# Design review: a minibinder against CoA pyrophosphatase

The target is CoA pyrophosphatase from a Gammaproteobacteria bacterium.

Target sequence: MLKRSMPKQYDLPGFLRNSDLPDTSDSDSRPTKKAAVLIPLLRKDEDWHVLFIRRSHRDGDRHSGQVAFPGGKHEADDASIRHTALREAEEEIGLDQRRVEVLGELSPYLTISDYRIHPFVSIIPWPLDLTAQDSEVARIFSMPLAWLRDEDNYYLKIPENRASLPARVPRRTPAVYYNTYDGELLWGATARMTLTLLKALDDGQIRID

Starting binder sequence: NKLRELELELYEVIDDLWQRYNAQEFLEGEYERGQVSEEIYERIMKKLKYQIKTAKEEIEELIKQIEEVLNQ

This is the structural model for those sequences.
Amino acid sequence: MLKRSMPKQYDLPGFLRNSDLPDTSDSDSRPTKKAAVLIPLLRKDEDWHVLFIRRSHRDGDRHSGQVAFPGGKHEADDASIRHTALREAEEEIGLDQRRVEVLGELSPYLTISDYRIHPFVSIIPWPLDLTAQDSEVARIFSMPLAWLRDEDNYYLKIPENRASLPARVPRRTPAVYYNTYDGELLWGATARMTLTLLKALDDGQIRID
Amino acid sequence: NKLRELELELYEVIDDLWQRYNAQEFLEGEYERGQVSEEIYERIMKKLKYQIKTAKEEIEELIKQIEEVLNQ
């Protein structure tokens, strides 16, 4: 049973502007499993787009070929979790960090395995020469923001069988599935973070123009 | 706490498996309604089948590791 809009009880706390983020500051980040993604916004002519990657095939990897944002795991040498997002984007798609205007951070996405994924919203110039790192990225592509915003293009599914997960694991978060676009299927955590971005834009917490 | 970490990883992979089955059902519906070409359908479905196969293998390996921890 699919619902087109996110029910209110699943609202995330929001968006922190880049100027309000801590400069550094986690003297004690090693016990926490953290990752970051970069959500790059770009303008093609008069239309805003969100940039995605499709991950390369990798033997034995259940995420083989998954549509995702650029990003990866926090490393001890990263100055901040924001730096993790920028470093991973540069490594994966050759995105020069100096060309990235970070607008801020959406509420972190918590996985079942206790990973915390920090999504950073940014603007990049376009066109831009990007280079996929072949072992990690099979395709760099974008989807129009207007298409992603249209509720006719995505469906929500609430898991019906709670017995398959232990009680301590949150089960109330709907799964998000987009219709196919340009030969790509967007779902999972990446689709969920896309809806969080759209809510922040619609609520006026992020201004692009 | 290795057992707890393995249990959480197992539940995550099981949840990932269910989400992929749902993605297959969604894509099958799009194809049946004529909203995606046969070429695109087959390419995405091949990818989903590979992800499902890999998730099942990970589940088997995690169960084996949990059994090893429980037998020490």

Every structure and every change in binding described here is a computed prediction, not a measurement.

## 1. E7→P/Y11→F/Q51→F

With E7→P/Y11→F/Q51→F introduced, the binder's predicted affinity falls. Binder position 7 loses its salt bridge to target R168, and proline may also strain the first helix. F11 keeps target P166 and adds V169. In the second helix, F51 rests against target S64 and G65 but cannot make glutamine's hydrogen bonds to Q66 and the S64 backbone. Any of these mutations could contribute, and the starting design remains the running best.

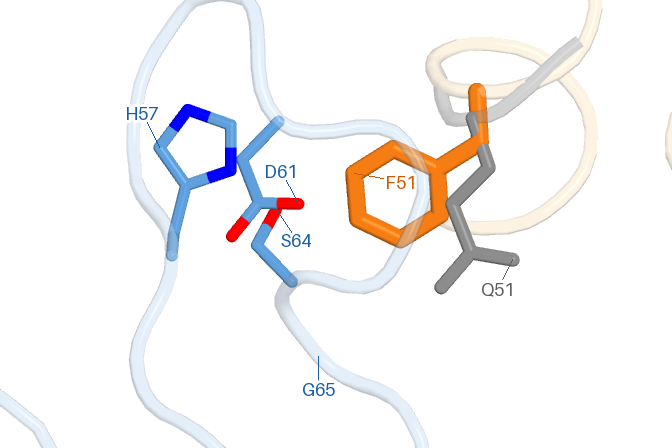
Q51→F near target H57, D61, S64 and G65, with the old binder overlaid on the new pose, the old side chain gray, the new one orange and target residues blue. Dashes in these pictures mark polar contacts in a single prediction; the text goes by what most predictions agree on, which may be fewer bonds.

## 2. F26→H

The F26→H variant outperforms the running best in predicted binding. F26, in the binder's first helix, lies against target Y155, Y178, N179 and L185. Histidine instead leans on target Y177 and hydrogen bonds to N179 and the Y178 backbone. This patch appears to reward a ring that can also satisfy polar groups. H26 is carried forward.

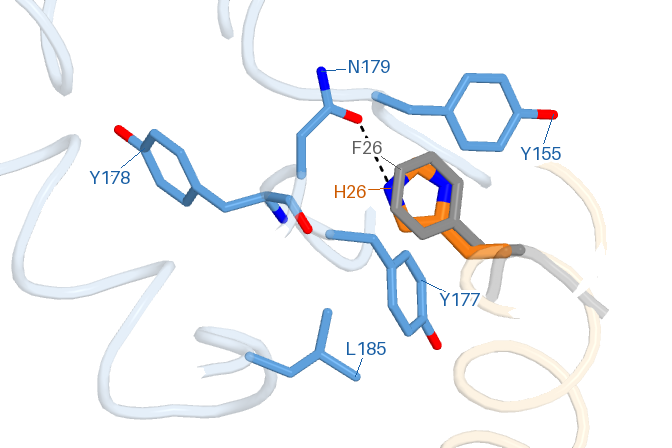
F26→H among target Y155, Y177, Y178, N179 and L185.

## 3. A55→S

For A55→S, modelled binding holds. Binder A55 sits against target R62, whereas serine only grazes it, and binder R20 now contacts that arginine more closely. The alanine contact seems to matter little, and the mutation is not kept.

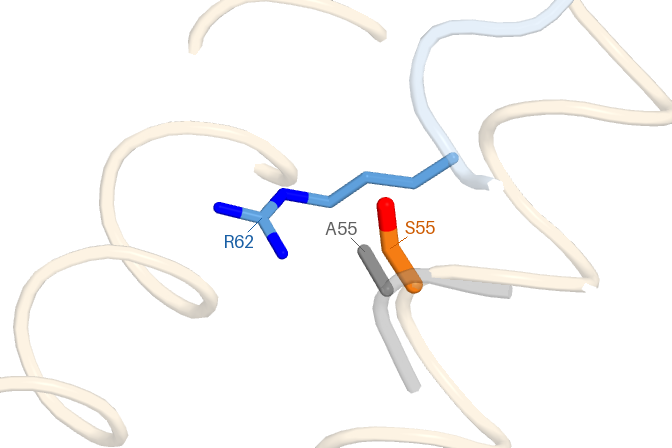
A55→S beside target R62.

## 4. R4→K

R4→K, near the binder's N-terminus, has a neutral influence on predicted binding. Binder R4 lies close to the like-charged target R168, while lysine has no lasting target contact. A swap that preserves charge at the edge of the interface plausibly changes little. R4 stays.

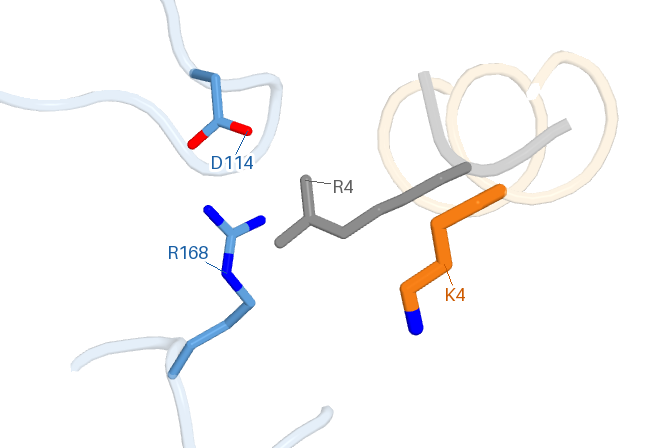
R4→K near target D114 and R168.

## 5. R20→Y/I40→T/Q51→E

With R20→Y/I40→T/Q51→E in place, computed affinity holds steady. Binder Y20 stays against target W187 and hydrogen bonds to R62 without arginine's repulsion, but gives up the bond to H63. T40 preserves the contact with target G183, and E51 trades a hydrogen bond to the target's S64 backbone for one to Q66. Gains and losses may cancel, and none of the mutations is kept.

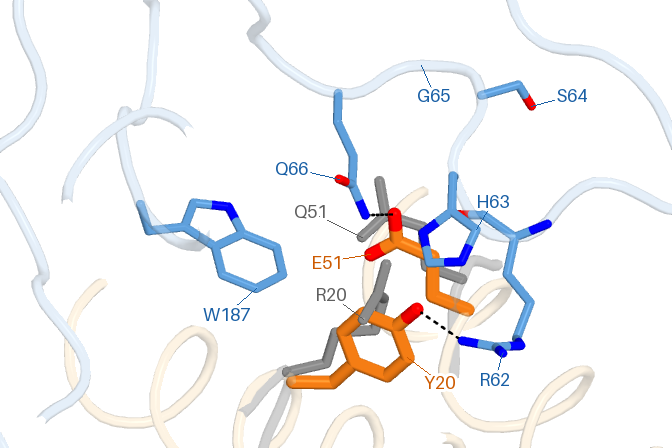
R20→Y and Q51→E with target R62, H63, S64, Q66 and W187.

## 6. E30→F

The E30→F variant is predicted to underperform the running best. Binder E30, late in the first helix, lies against target N179 and T180 and hydrogen bonds to both the side chain and backbone of T180. Phenylalanine covers the same residues but cannot form those bonds, which probably explains the decline. E30 stays.

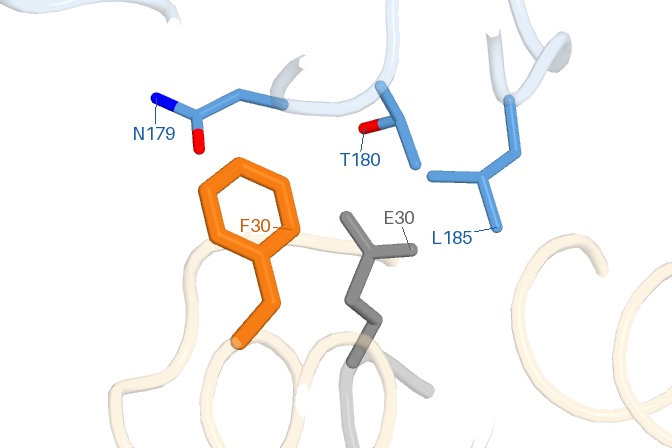
E30→F beside target N179, T180 and L185.

## 7. E30→K/Y50→T/E58→Q

For E30→K/Y50→T/E58→Q, predicted binding worsens sharply. The variant cannot be placed reliably on the target, so only the old contacts offer clues. Binder E30 bonds to target T180, Y50 engages target H57, S64 and the G60 backbone, and E58 forms a salt bridge with target R62. Disturbing these separate anchors together may be too much, and the variant is dropped.

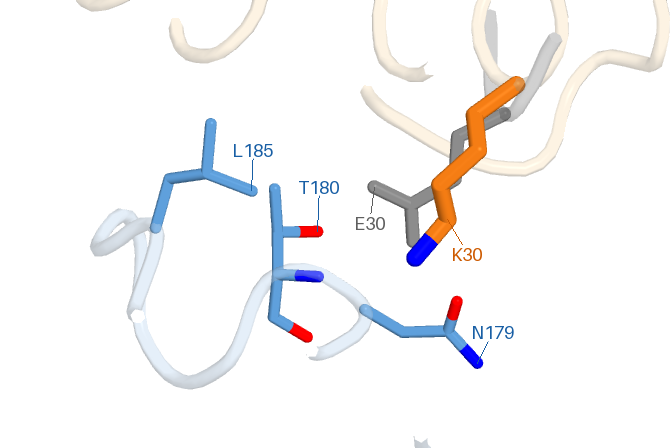
E30→K near target N179, T180 and L185, with the variant overlaid on the earlier design's pose.

## 8. E12→K

E12→K, on the binding face of the first helix, strongly disfavors modelled binding. Binder E12 fits against target I112 and S113, hydrogen bonding to the serine's side chain and backbone. Lysine loses this fit and brings positive charge near target R62. Its new salt bridge to target D114 apparently falls well short of compensating, so E12 stays.

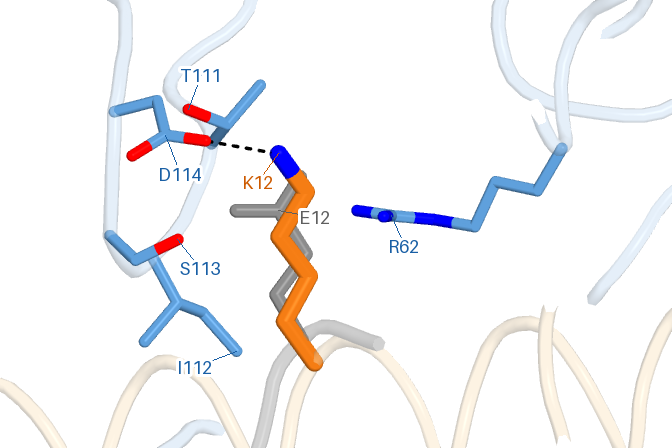
E12→K among target R62, T111, I112, S113 and D114.

## 9. E30→D/R43→M/I44→T

With E30→D/R43→M/I44→T introduced, expected affinity falls steeply. The shorter binder D30 scarcely reaches target N179 and T180 and loses glutamate's hydrogen bonds. M43 removes a like-charge approach to target R54, but also the bond to the G183 backbone, while T44 still meets target L185. A looser hold along this target loop is a likely cause, though no mutation is isolated. None is kept.

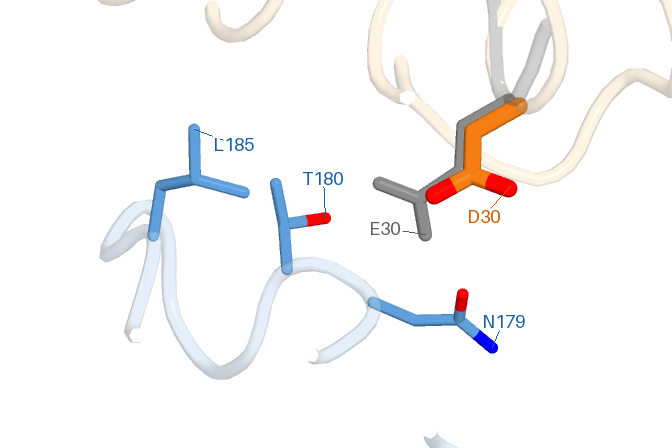
E30→D beside target N179, T180 and L185.

## 10. V13→Y/E25→G/H26→T

The V13→Y/E25→G/H26→T variant falls far below the running best in predicted binding and is dropped. No trustworthy bound arrangement emerges. In the running best, binder V13 touches target R62, E25 pairs with target K157, and H26 bonds to target Y178 and N179. The mutations put all of these at risk, and glycine may loosen the helix.

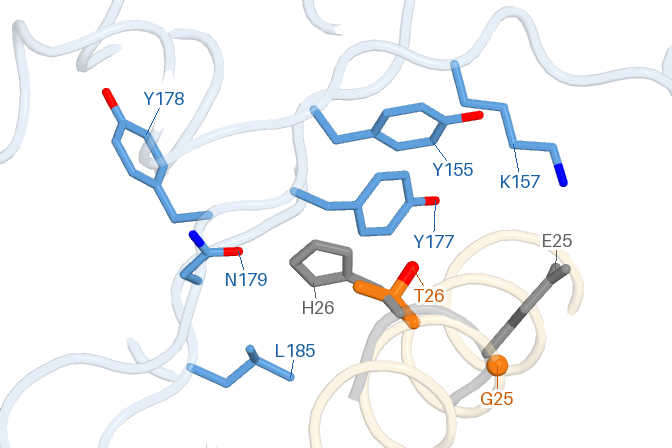
H26→T and E25→G near target K157, Y177, Y178 and N179, with the variant overlaid on the earlier design's pose.

## 11. Q19→S

For Q19→S, computed binding holds. Binder position 19 keeps its hydrogen bond to target Y177, which uses the binder's backbone. Serine loses glutamine's contact with target W187, suggesting that the glutamine side chain contributes little. The running best is unchanged.

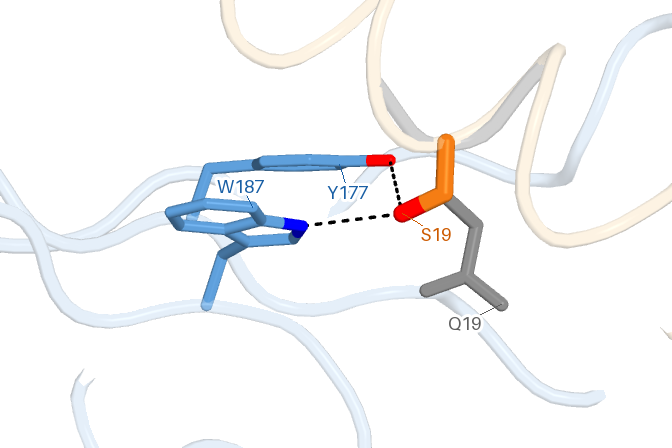
Q19→S near target Y177 and W187, with the old binder overlaid on the new pose.

## 12. E12→W/N22→Q/L48→F

E12→W/N22→Q/L48→F, spanning both helices, strongly disfavors predicted binding. Binder W12 touches target I112 but loses the hydrogen bonds to S113. Q22 keeps target Y177 and lets go of K157, while F48 adds target L185 to its W187 contact. The outcome echoes E12→K and is consistent with a need for glutamate there, although the other mutations may share the cost. None is kept.

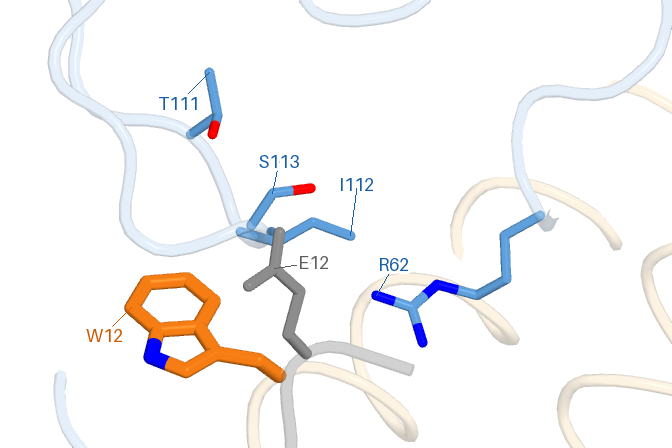
E12→W among target R62, T111, I112 and S113.

## 13. K47→D

With K47→D introduced, predicted affinity rises. Binder K47, in the second helix, holds a positive charge close to target R54. Aspartate removes that pairing and rests against target G65. Salt bridges also appear between binder R43 and target E184, and between binder E9 and target K33. Relief of repulsion is a plausible source of the gain, and D47 is carried forward.

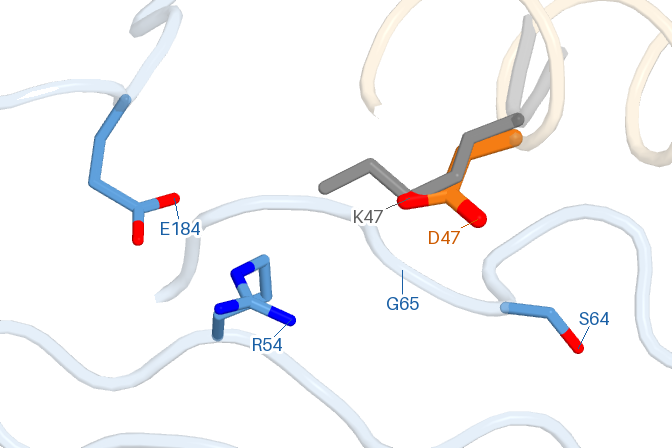
K47→D among target R54, S64, G65 and E184.

## 14. Q19→S/R20→I/Q51→F

The Q19→S/R20→I/Q51→F variant trails the running best in modelled binding. Binder S19 adds a hydrogen bond to target Y177. I20 keeps target W187 but loses bonds to H63, Q66 and the R62 backbone. F51 lies among those same target residues without glutamine's bond to the S64 backbone. Added nonpolar contact seems a poor exchange beside this polar loop, and the variant is dropped.

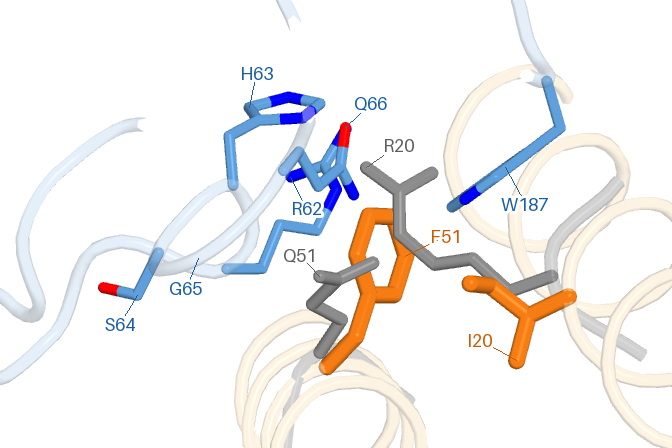
Q51→F and R20→I with target R62, H63, S64, Q66 and W187.

## 15. R33→H/R43→G/Q51→R

For R33→H/R43→G/Q51→R, predicted binding worsens. Binder position 33 has no persistent target contact before or after. G43 forfeits the salt bridge to target E184 and the bond to the G183 backbone. R51 loses the bond to target S64 and only brushes R62, perhaps because their charges repel. Either site could account for the decline, and nothing is carried forward.

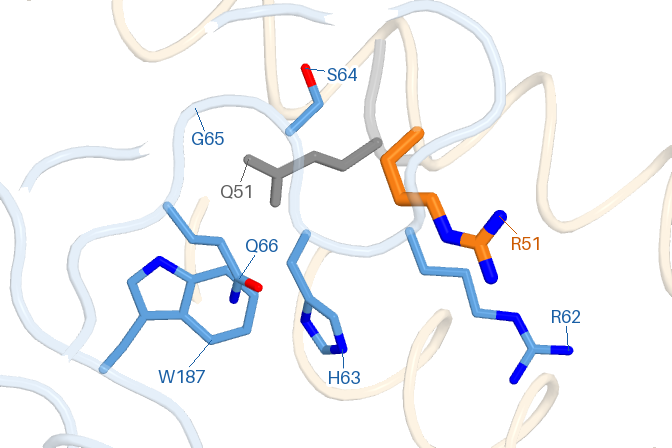
Q51→R near target R62, H63, S64, Q66 and W187.

## 16. D16→S/R20→T/Q51→Y

D16→S/R20→T/Q51→Y, within the binding region, disfavors computed binding. Binder S16 loses aspartate's salt bridge to target R62, and T20 retains only the contact with target W187. Y51 hydrogen bonds to target R62 in place of the S64 backbone. Binder E12 also loses its salt bridge to that arginine, so weaker charge pairing may contribute, as may bulk at position 51. The variant is dropped.

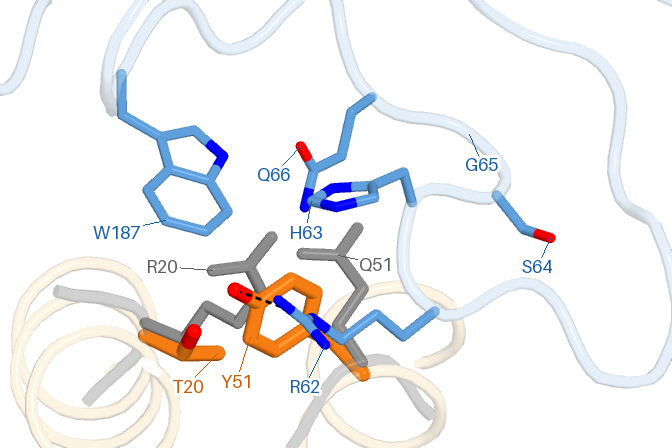
Q51→Y and R20→T with target R62, H63, S64, Q66 and W187.

## 17. L8→K/E30→D/E58→R

With L8→K/E30→D/E58→R in place, predicted affinity drops sharply. Binder K8 exchanges contact with target P166 for a salt bridge to D114. D30 bonds to the backbone of target T180 but no longer to its side chain. R58 loses glutamate's salt bridge to target R62, and binder E12 loses its own. Added positive charge and shorter reach probably both hurt, and none of the mutations is kept.

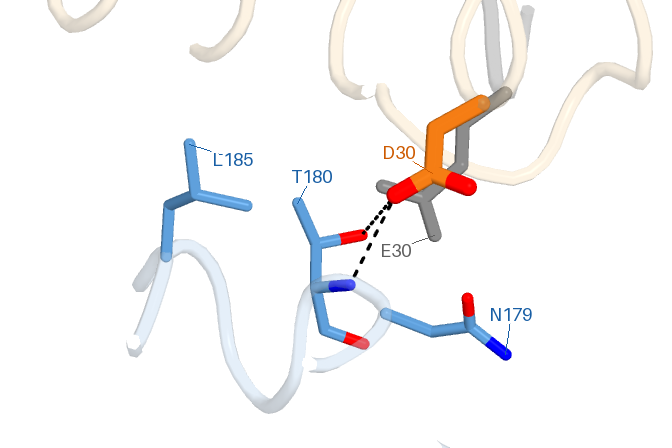
E30→D near target N179, T180 and L185.

## 18. Q19→E/R20→T/N22→D

The Q19→E/R20→T/N22→D variant outperforms the running best in predicted binding. Binder E19 leaves target W187, keeps its backbone bond to Y177, touches A175 and forms salt bridges with R162, R172 and R192. D22 turns a hydrogen bond with target K157 into a salt bridge. T20 stays on target W187, shedding both arginine's hydrogen bonds and its repulsion with R62. Binder D16 also gains a salt bridge to target R172.

Each mutation makes the binder more negative opposite a basic surface, which likely explains the gain, though none can be credited alone. All three are carried forward.

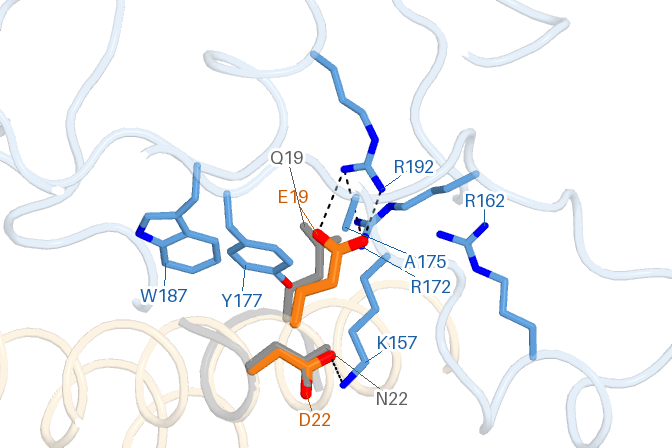
Q19→E and N22→D among target K157, R162, R172, Y177 and R192.

## The final design

The best design overall combines Q19→E/R20→T/N22→D/H26 in place of F26 with K47→D. It is predicted to bind far better than the start, and its interface is modelled with confidence.

Final binder sequence: NKLRELELELYEVIDDLWETYDAQEHLEGEYERGQVSEEIYERIMKDLKYQIKTAKEEIEELIKQIEEVLNQ

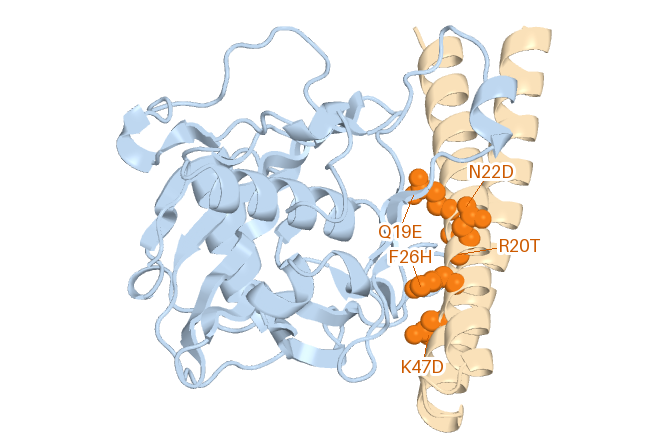
The whole final complex, with the target pale blue, the binder pale orange and side chains that differ from the start as orange spheres.

## What this target wants from a binder

The predictions favor an acidic binding face. Binder E12, D16 and E58 surround target R62, while binder D15, D16 and E19 engage the target's cluster of R162, R172 and R192. Binder D22 pairs with target K157. Aspartate is preferred to lysine at binder position 47, probably for the repulsion it removes, since D47 has no stable target contact in the final model.

They also favor well-placed hydrogen bonds. Single mutations support glutamate at binder position 12 for target S113, histidine at 26 for the target's Y178 backbone, and glutamate at 30 for target T180. Position 51 appears to suit glutamine, or perhaps glutamate, beside target Q66. Binder T20, A23 and L48 cover target W187, and binder Y50 lies against target H57 and S64, though none of these is tested alone.

The predictions argue against lysine at binder position 12 and phenylalanine at 30. Less directly, because the evidence comes from combined mutations, they argue against shortening E30, removing the acids at 16 or 58, replacing R43, placing an aromatic residue or arginine at 51, and putting proline or glycine into the helices.